User: The target is an OmpR/PhoB-type domain-containing protein from Cellulomonas.

Target sequence: MTATTTDQRTLVVGDLELDEVSGEVTRAGDPIHLTPTERALLTYFMRNPRRVLSKRMILDRVWRDDRGGADGVVELYVSYLRRKIDRGRAPMLHTQRGIGYVLRPPL

Starting minibinder: SYSVEDIAGYLLDSILDGKISKEVLKEIIKILSSKSSGEEKSKKVTKLLKEKYGNDPFIKKIFKLSEEEQKRMFAKLRELLIKIGLIKKQ

Structure prediction before any mutation:
């Protein structure tokens, strides 16, 4: 790709980085492959670091038409995302019981 | 390398992000919910996906699977669709 870019947006939370132009994601410098839906979910968390996002908030932002179906889709994709970004590393994606989910920098 | 479970997950992602149309999704659900054999279901869904999405690079991976692998992949997809509530568990 030959391109001249004037702006590049990179989201950073702890050692997790997401390049909004290329879609590349790294954790501690290691590439992480995400599907488009997983990337959209992570982007939402990374734009709201340290904020608890409810299942309803996540559903409405990430699955804008009723494609997500019933109540299981958010839990499924949070599980997928957690496995990819936290596996073998200090956890960043946490469940806040009865409220929702939160992305925090590692301790 | 990609497992049949991984390919099922990518197909679910294509369903949820709107790449697969609502009309086609309705047909997939109808086929996977039918009483047909797993082999017959697999052949019908594969034909539908090839007709509608034959050039999509991720969906193309399905066409390279053996018939047995396709059967297992669609069985996994059905499980995922039940889990998120798009197919009613019997």
């Amino acid at each position: 790709m030959t391109a001249t870019t004037t702006d590049q947006r990179t989201l950073v939370v702890g050692d997790l980085e997401l390049d909004e132009v290329s879609g590349e994601v790294t954790r501690a410098g290691d590439p992480i492959h995400l599907t488009p839906t997983e990337r959209a979910l992570l982007t939402y968390f990374m734009r709201n670091p340290r904020r608890v996002l409810s299942k309803r908030m996540i559903l409405d932002r990430v699955w804008r038409d009723d494609r997500g179906g019933a109540d299981g889709v958010v839990e499924l994709y949070v599980s997928y995302l957690r496995r990819k970004i936290d596996r073998g590393r200090a956890p960043m994606l946490h469940t806040q019981r009865g409220i929702g989910y939160v992305l925090r920098p590692p301790l | 390398s990609y497992s049949v479970e991984d390919i099922a997950g990518y197909l679910l992602d294509s369903i949820l992000d709107g790449k697969i149309s609502k009309e086609v999704l309705k047909e997939i659900i109808k086929i996977l919910s039918s009483k047909s054999s797993g082999e017959e279901k697999s052949k019908k869904v594969t034909k539908l996906l090839k007709e509608k999405y034959g050039n999509d690079p991720f969906i193309k991976k399905i066409f390279k699977l053996s018939e047995e692998e396709q059967k297992r992949m669609f069985a996994k997809l059905r499980e995922l669709l039940i889990k998120i509530g798009l197919i009613k568990k019997q």

Advisor: Every structure and binding effect here is a computer prediction rather than a measurement.

User: What does D13Y do in the binder's first helix?

Advisor: It is predicted to weaken binding. Binder Asp13 hydrogen-bonds to the target's Thr35, Thr37 and Tyr77, and to the Thr37 backbone. A bulky phenol probably cannot replace a compact carboxylate among these donors, and the mutant has no reliable placement. The starting design remains the incumbent.

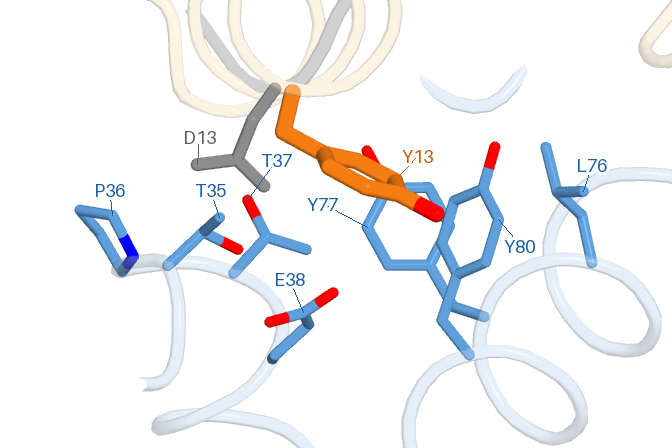
D13Y overlaid on the earlier pose, with the old side chain gray, the new one orange, and target residues including Thr35, Thr37 and Tyr77 blue. In every panel, a dashed line is a polar contact in that particular model; the text goes by what most predictions agree on, which may be fewer bonds.

User: And I20D, in the loop after that helix?

Advisor: This mutation is computed to be unfavorable and leaves the binding mode uncertain. Binder Ile20 bonds to target Arg67 through its backbone, which aspartate also has, so the cost may lie in losing hydrophobic support for the loop.

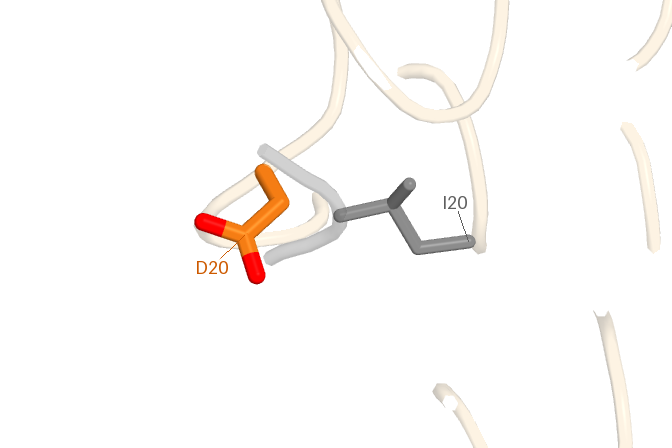
I20D, with no target residue near enough to draw.

User: What about K22R in helix 2?

Advisor: Predicted binding is essentially unchanged, so the incumbent stays. Arginine adds a salt bridge to target Asp66 but, like lysine, lies against the positive target Arg67, which may limit the benefit.

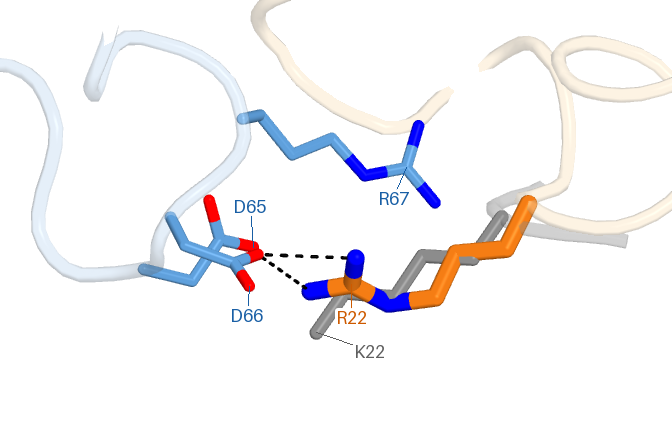
K22R beside target Asp65, Asp66 and Arg67.

User: How does Y10L/I84Q fare, in helices 1 and 5?

Advisor: The pair is predicted to destabilize the complex, and no dependable arrangement emerges. Leucine cannot keep binder Tyr10's hydrogen bond to target His33, while glutamine puts a polar group where binder Ile84 meets target Gly72 and Val73. Either could be responsible.

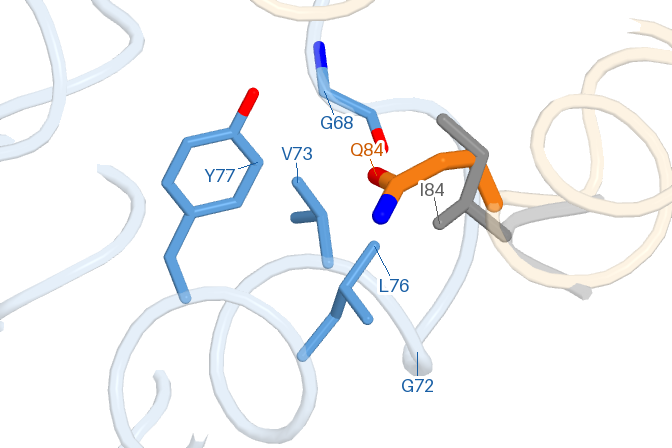
I84Q overlaid on the earlier pose, near target Gly72, Val73 and Leu76.

User: And Y10E/L11F, both in helix 1?

Advisor: Weaker binding is predicted, with the binder's placement unresolved. Glutamate removes the ring that rests on target Thr35 and the hydroxyl that bonds to target His33. Binder Leu11 has no consistent target contact, but enlarging it might disturb the fold.

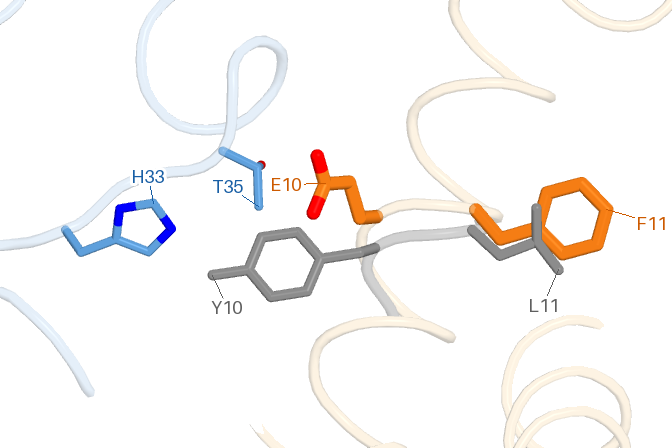
Y10E/L11F near target His33 and Thr35.

User: What happens with L80M in helix 5?

Advisor: It is predicted to strengthen binding greatly, and this design becomes the incumbent. Binder Leu80 only grazes target Tyr80, whereas the longer, flexible methionine settles against both Leu76 and Tyr80 of the target.

The binder also shifts. Its Asp6 gains a salt bridge to target Lys84, its Tyr10 meets target Pro36, and its Lys76 meets target Tyr80, while its Ile15, Ile20 and Lys22 give up contacts with target Arg67. The gain may come from this repositioning as well as the local packing.

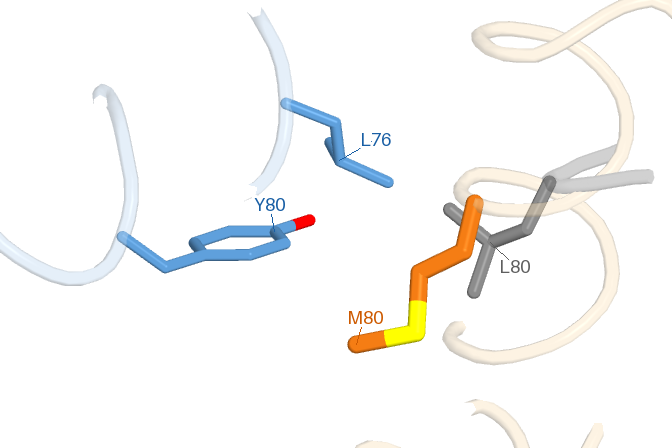
L80M beside target Leu76 and Tyr80.

User: With Met80 in place, what does I59A do in helix 4?

Advisor: It is computed to be about neutral and is not kept. Neither isoleucine nor alanine engages the target consistently here.

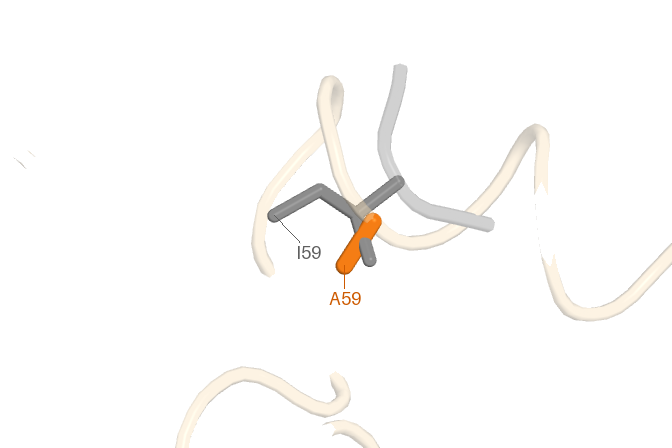
I59A, with no target residue within drawing range.

User: What about L12W in helix 1?

Advisor: That is predicted to destabilize the complex severely. Binder Leu12 rests against target Tyr77, and with tryptophan the binder finds no convincing position. The indole is probably too large for the space.

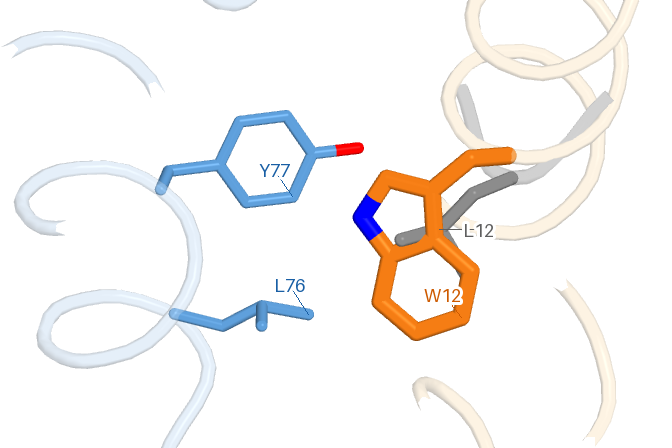
L12W overlaid on the earlier pose, beside target Leu76 and Tyr77.

User: And D13E/M73A?

Advisor: This design is computed to be highly unfavorable, with no clear binding mode. Glutamate lengthens the side chain that bonds to target Thr35, Thr37 and Tyr77. Binder Met73, in helix 5, has no lasting target contact but might support the fold. This design alone cannot separate the effects.

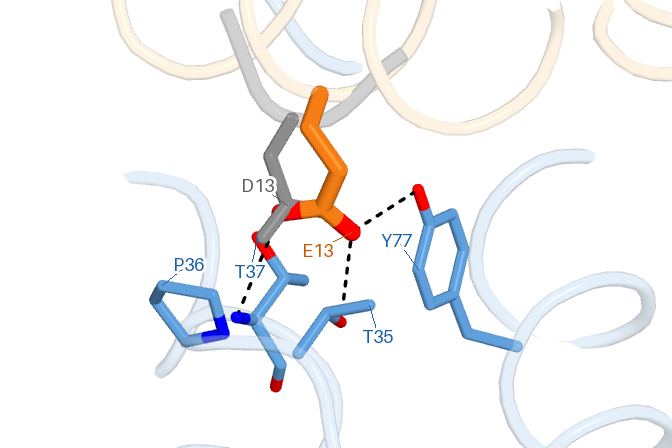
D13E near target Thr35, Pro36, Thr37 and Tyr77.

User: How about Y2R/K22L?

Advisor: Binding is predicted to weaken sharply. In the incumbent, Tyr2 in the binder's opening loop lies against target His33, and binder Lys22 now forms a salt bridge with target Asp66. The mutant lacks both that ring and that charge and cannot be placed reliably. Either loss could matter.

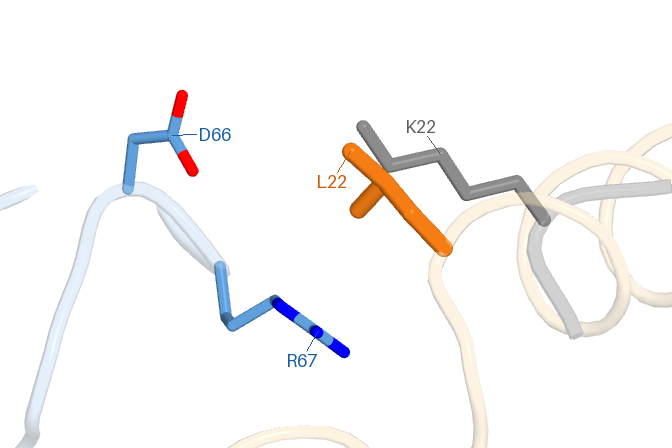
K22L beside target Asp66 and Arg67.

User: What does D13E do alone?

Advisor: It is computed to be strongly unfavorable even with binder Met73 intact, and the geometry is again uncertain. Since the charge is preserved, the hydrogen bonds around target Thr37 seem to require aspartate's shorter reach.

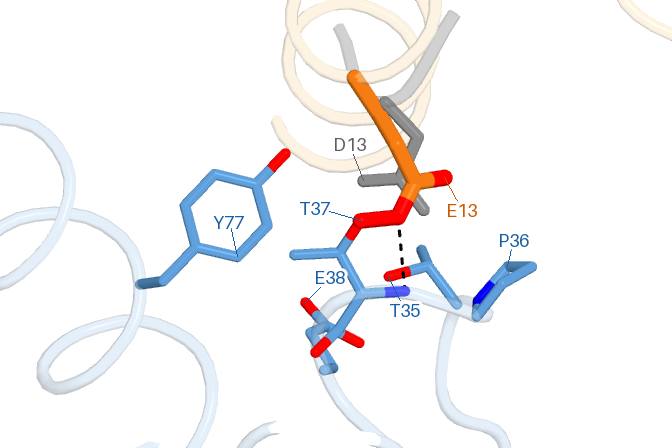
D13E among target Thr35, Thr37, Glu38 and Tyr77.

User: And D13Y on the current incumbent?

Advisor: The mutation is predicted to destabilize the complex greatly, leaving no trustworthy placement. The packing from binder Met80 apparently cannot make up for removing the carboxylate that links target Thr35, Thr37 and Tyr77.

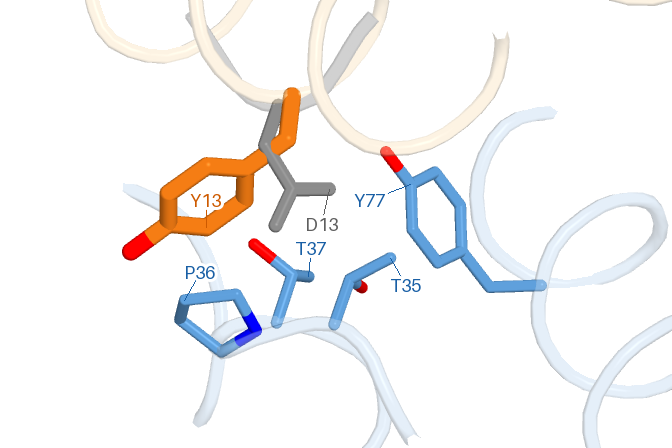
D13Y overlaid on the earlier pose, near target Thr35, Thr37 and Tyr77.

User: What about I84V/L86Y, in helix 5 and the loop beyond?

Advisor: Together they are predicted to weaken binding substantially. Valine still touches target Val73 and Leu76, but loses binder Ile84's contact with target Ala70 and its backbone hydrogen bond to target Asp71. Binder Leu86 lies against target Gly69 and Ala70, whereas tyrosine finds no steady partner. Both mutations seem to loosen the hold on this target loop.

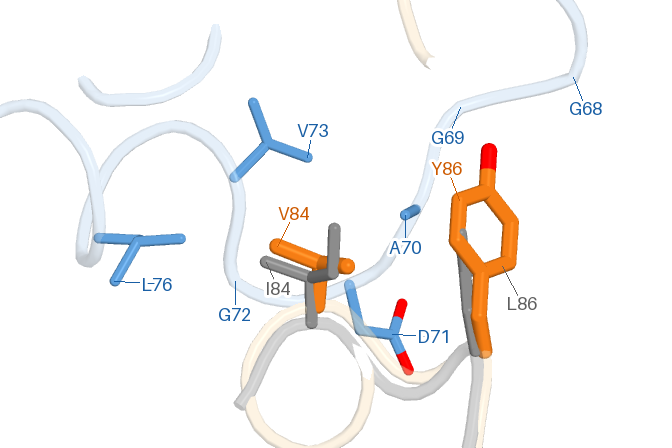
I84V/L86Y near target Gly69, Ala70, Asp71, Val73 and Leu76.

User: And D13L/K22G?

Advisor: The combination is computed to be very unfavorable, without a well-defined complex. Leucine's side chain cannot hydrogen-bond to target Thr35, Thr37 or Tyr77, and glycine cannot form the salt bridge to target Asp66. Their separate costs are unknown.

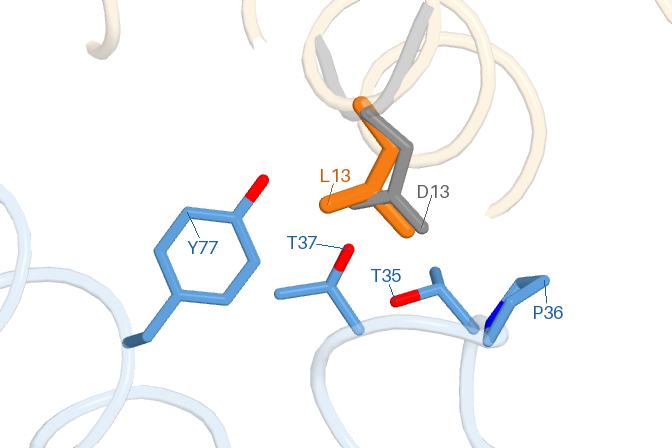
D13L overlaid on the earlier pose, beside target Thr35, Thr37 and Tyr77.

User: What does E79I/M80Y do in helix 5?

Advisor: It is predicted to destabilize the complex markedly, and the binder's position becomes doubtful. A rigid tyrosine may not fit where binder Met80 nestles against target Leu76 and Tyr80. Binder Glu79 has no persistent target contact, though its replacement could also contribute.

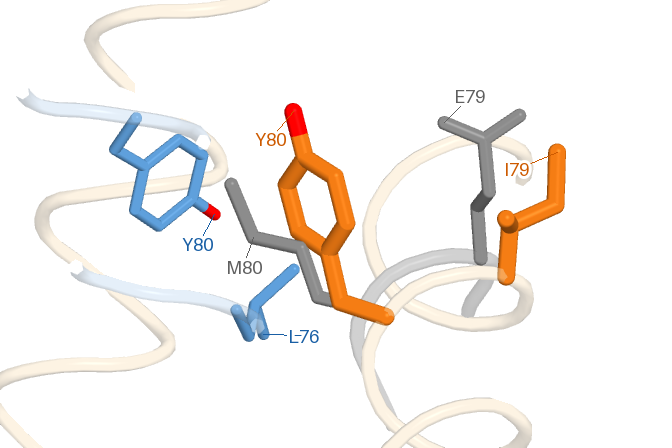
E79I/M80Y near target Leu76 and Tyr80.

User: How does G9L/K76N fare, in helices 1 and 5?

Advisor: This design is predicted to stabilize the complex greatly and becomes the incumbent. Binder Gly9 scarcely reaches target Thr35 and Tyr77, but leucine packs against both, plus target Glu38 and Tyr80. Binder Asn76 gives up lysine's hydrogen bond and packing with target Tyr80, but also removes a positive charge near target Arg83.

Elsewhere, binder Glu5 meets target Tyr80, binder Leu16 reaches target Trp63, and binder Asp13 adds a backbone hydrogen bond to target Tyr77. Filling the gap at position 9 is a plausible cause, although neither mutation is tested alone.

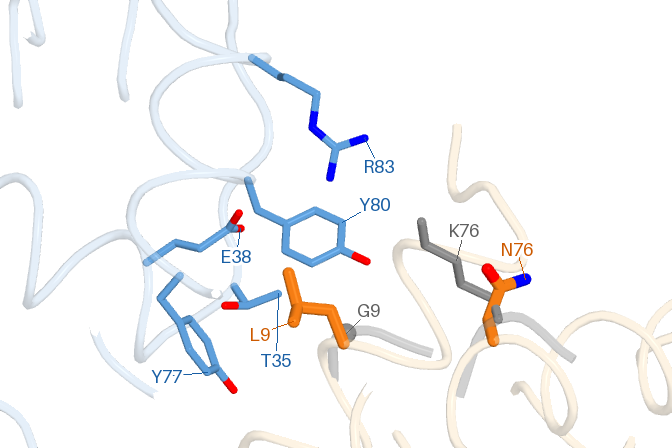
G9L/K76N with target Thr35, Glu38, Tyr77, Tyr80 and Arg83.

User: Building on that, what about I84F?

Advisor: Much weaker binding is predicted, with no credible placement. Binder Ile84 fits against target Ala70, Val73 and Leu76 while its backbone bonds to target Asp71. A phenyl ring probably crowds that corner.

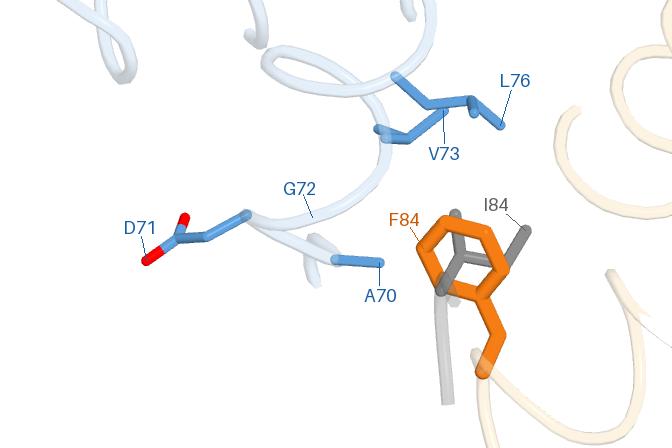
I84F among target Ala70, Asp71, Val73 and Leu76.

User: And E23S/I84M?

Advisor: The pair is computed to be unfavorable. Methionine keeps the packing against target Ala70, Val73 and Leu76, but the backbone bond to target Asp71 disappears, and binder Leu16 loses target Val73. Binder position 23, in helix 2, makes no regular target contact either way, which suggests, without proving, that isoleucine's shape matters.

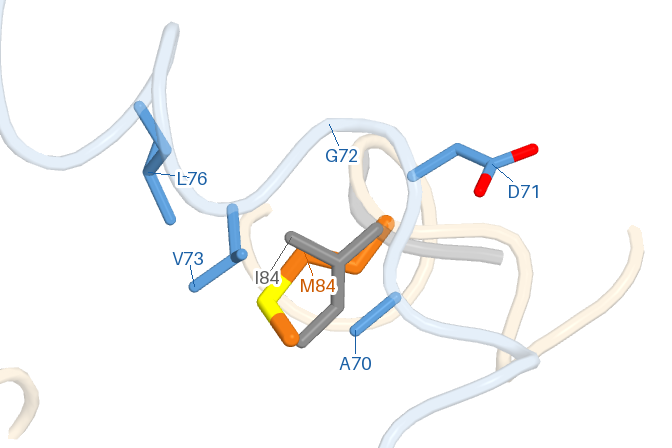
I84M beside target Ala70, Asp71, Val73 and Leu76.

User: What does L9W do?

Advisor: It is predicted to weaken binding greatly. Tryptophan keeps target Tyr77 and Tyr80 and reaches target Leu76, but loses target Thr35 and Glu38. Binder Asp6 gains a hydrogen bond to target Tyr80, and binder Asp13 gains packing against target Thr35. However, Asp13 loses its backbone bond to target Tyr77, binder Leu16 leaves target Val73, and binder Met80 leaves target Tyr80. The large ring seems to displace its neighbors.

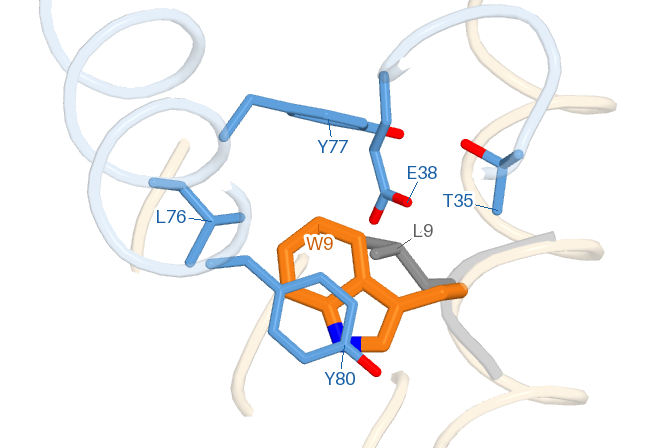
L9W with target Thr35, Glu38, Leu76, Tyr77 and Tyr80.

User: Which design is best overall?

Advisor: G9L/K76N/L80M, which is predicted to bind far more strongly than the starting design, with a confidently modelled interface.

Its sequence: SYSVEDIALYLLDSILDGKISKEVLKEIIKILSSKSSGEEKSKKVTKLLKEKYGNDPFIKKIFKLSEEEQKRMFANLREMLIKIGLIKKQ

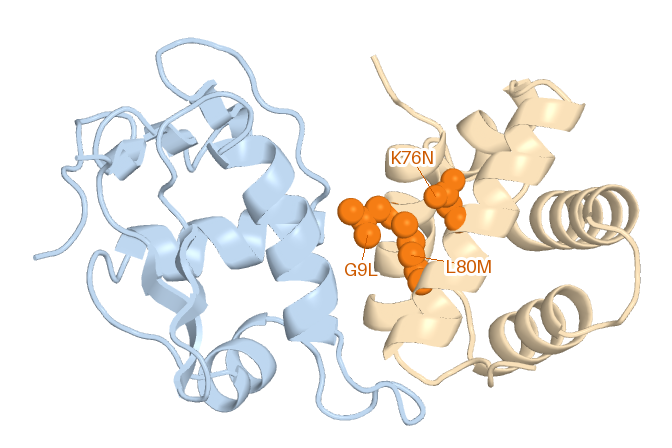
The final complex, with the target pale blue, the binder pale orange and side chains that differ from the start as orange spheres.

User: What does this target want from a binder?

Advisor: The predictions favor a precise polar anchor with moderately sized hydrophobic side chains nearby. Binder position 13 calls for aspartate against target Thr35, Thr37 and Tyr77. Leucines at binder positions 9, 12 and 16 surround target Tyr77. From helix 5, binder Met80 covers target Leu76 and Tyr80, while binder Ile84 and the nearby Leu86 hold the loop around target Ala70.

At the edges, the favored design keeps its Tyr2 and Tyr10 against target His33, pairs its Asp6 with target Lys84 and its Lys22 with target Asp66, and carries a neutral Asn76, although their individual contributions are less certain.

The predictions disfavor lengthening or replacing Asp13, tryptophan at binder positions 9 or 12, phenylalanine at 84 and aspartate at 20. Paired mutations also cast doubt on tyrosine at 80 and on valine, methionine or glutamine at 84. Added bulk appears useful only where there is a gap to fill.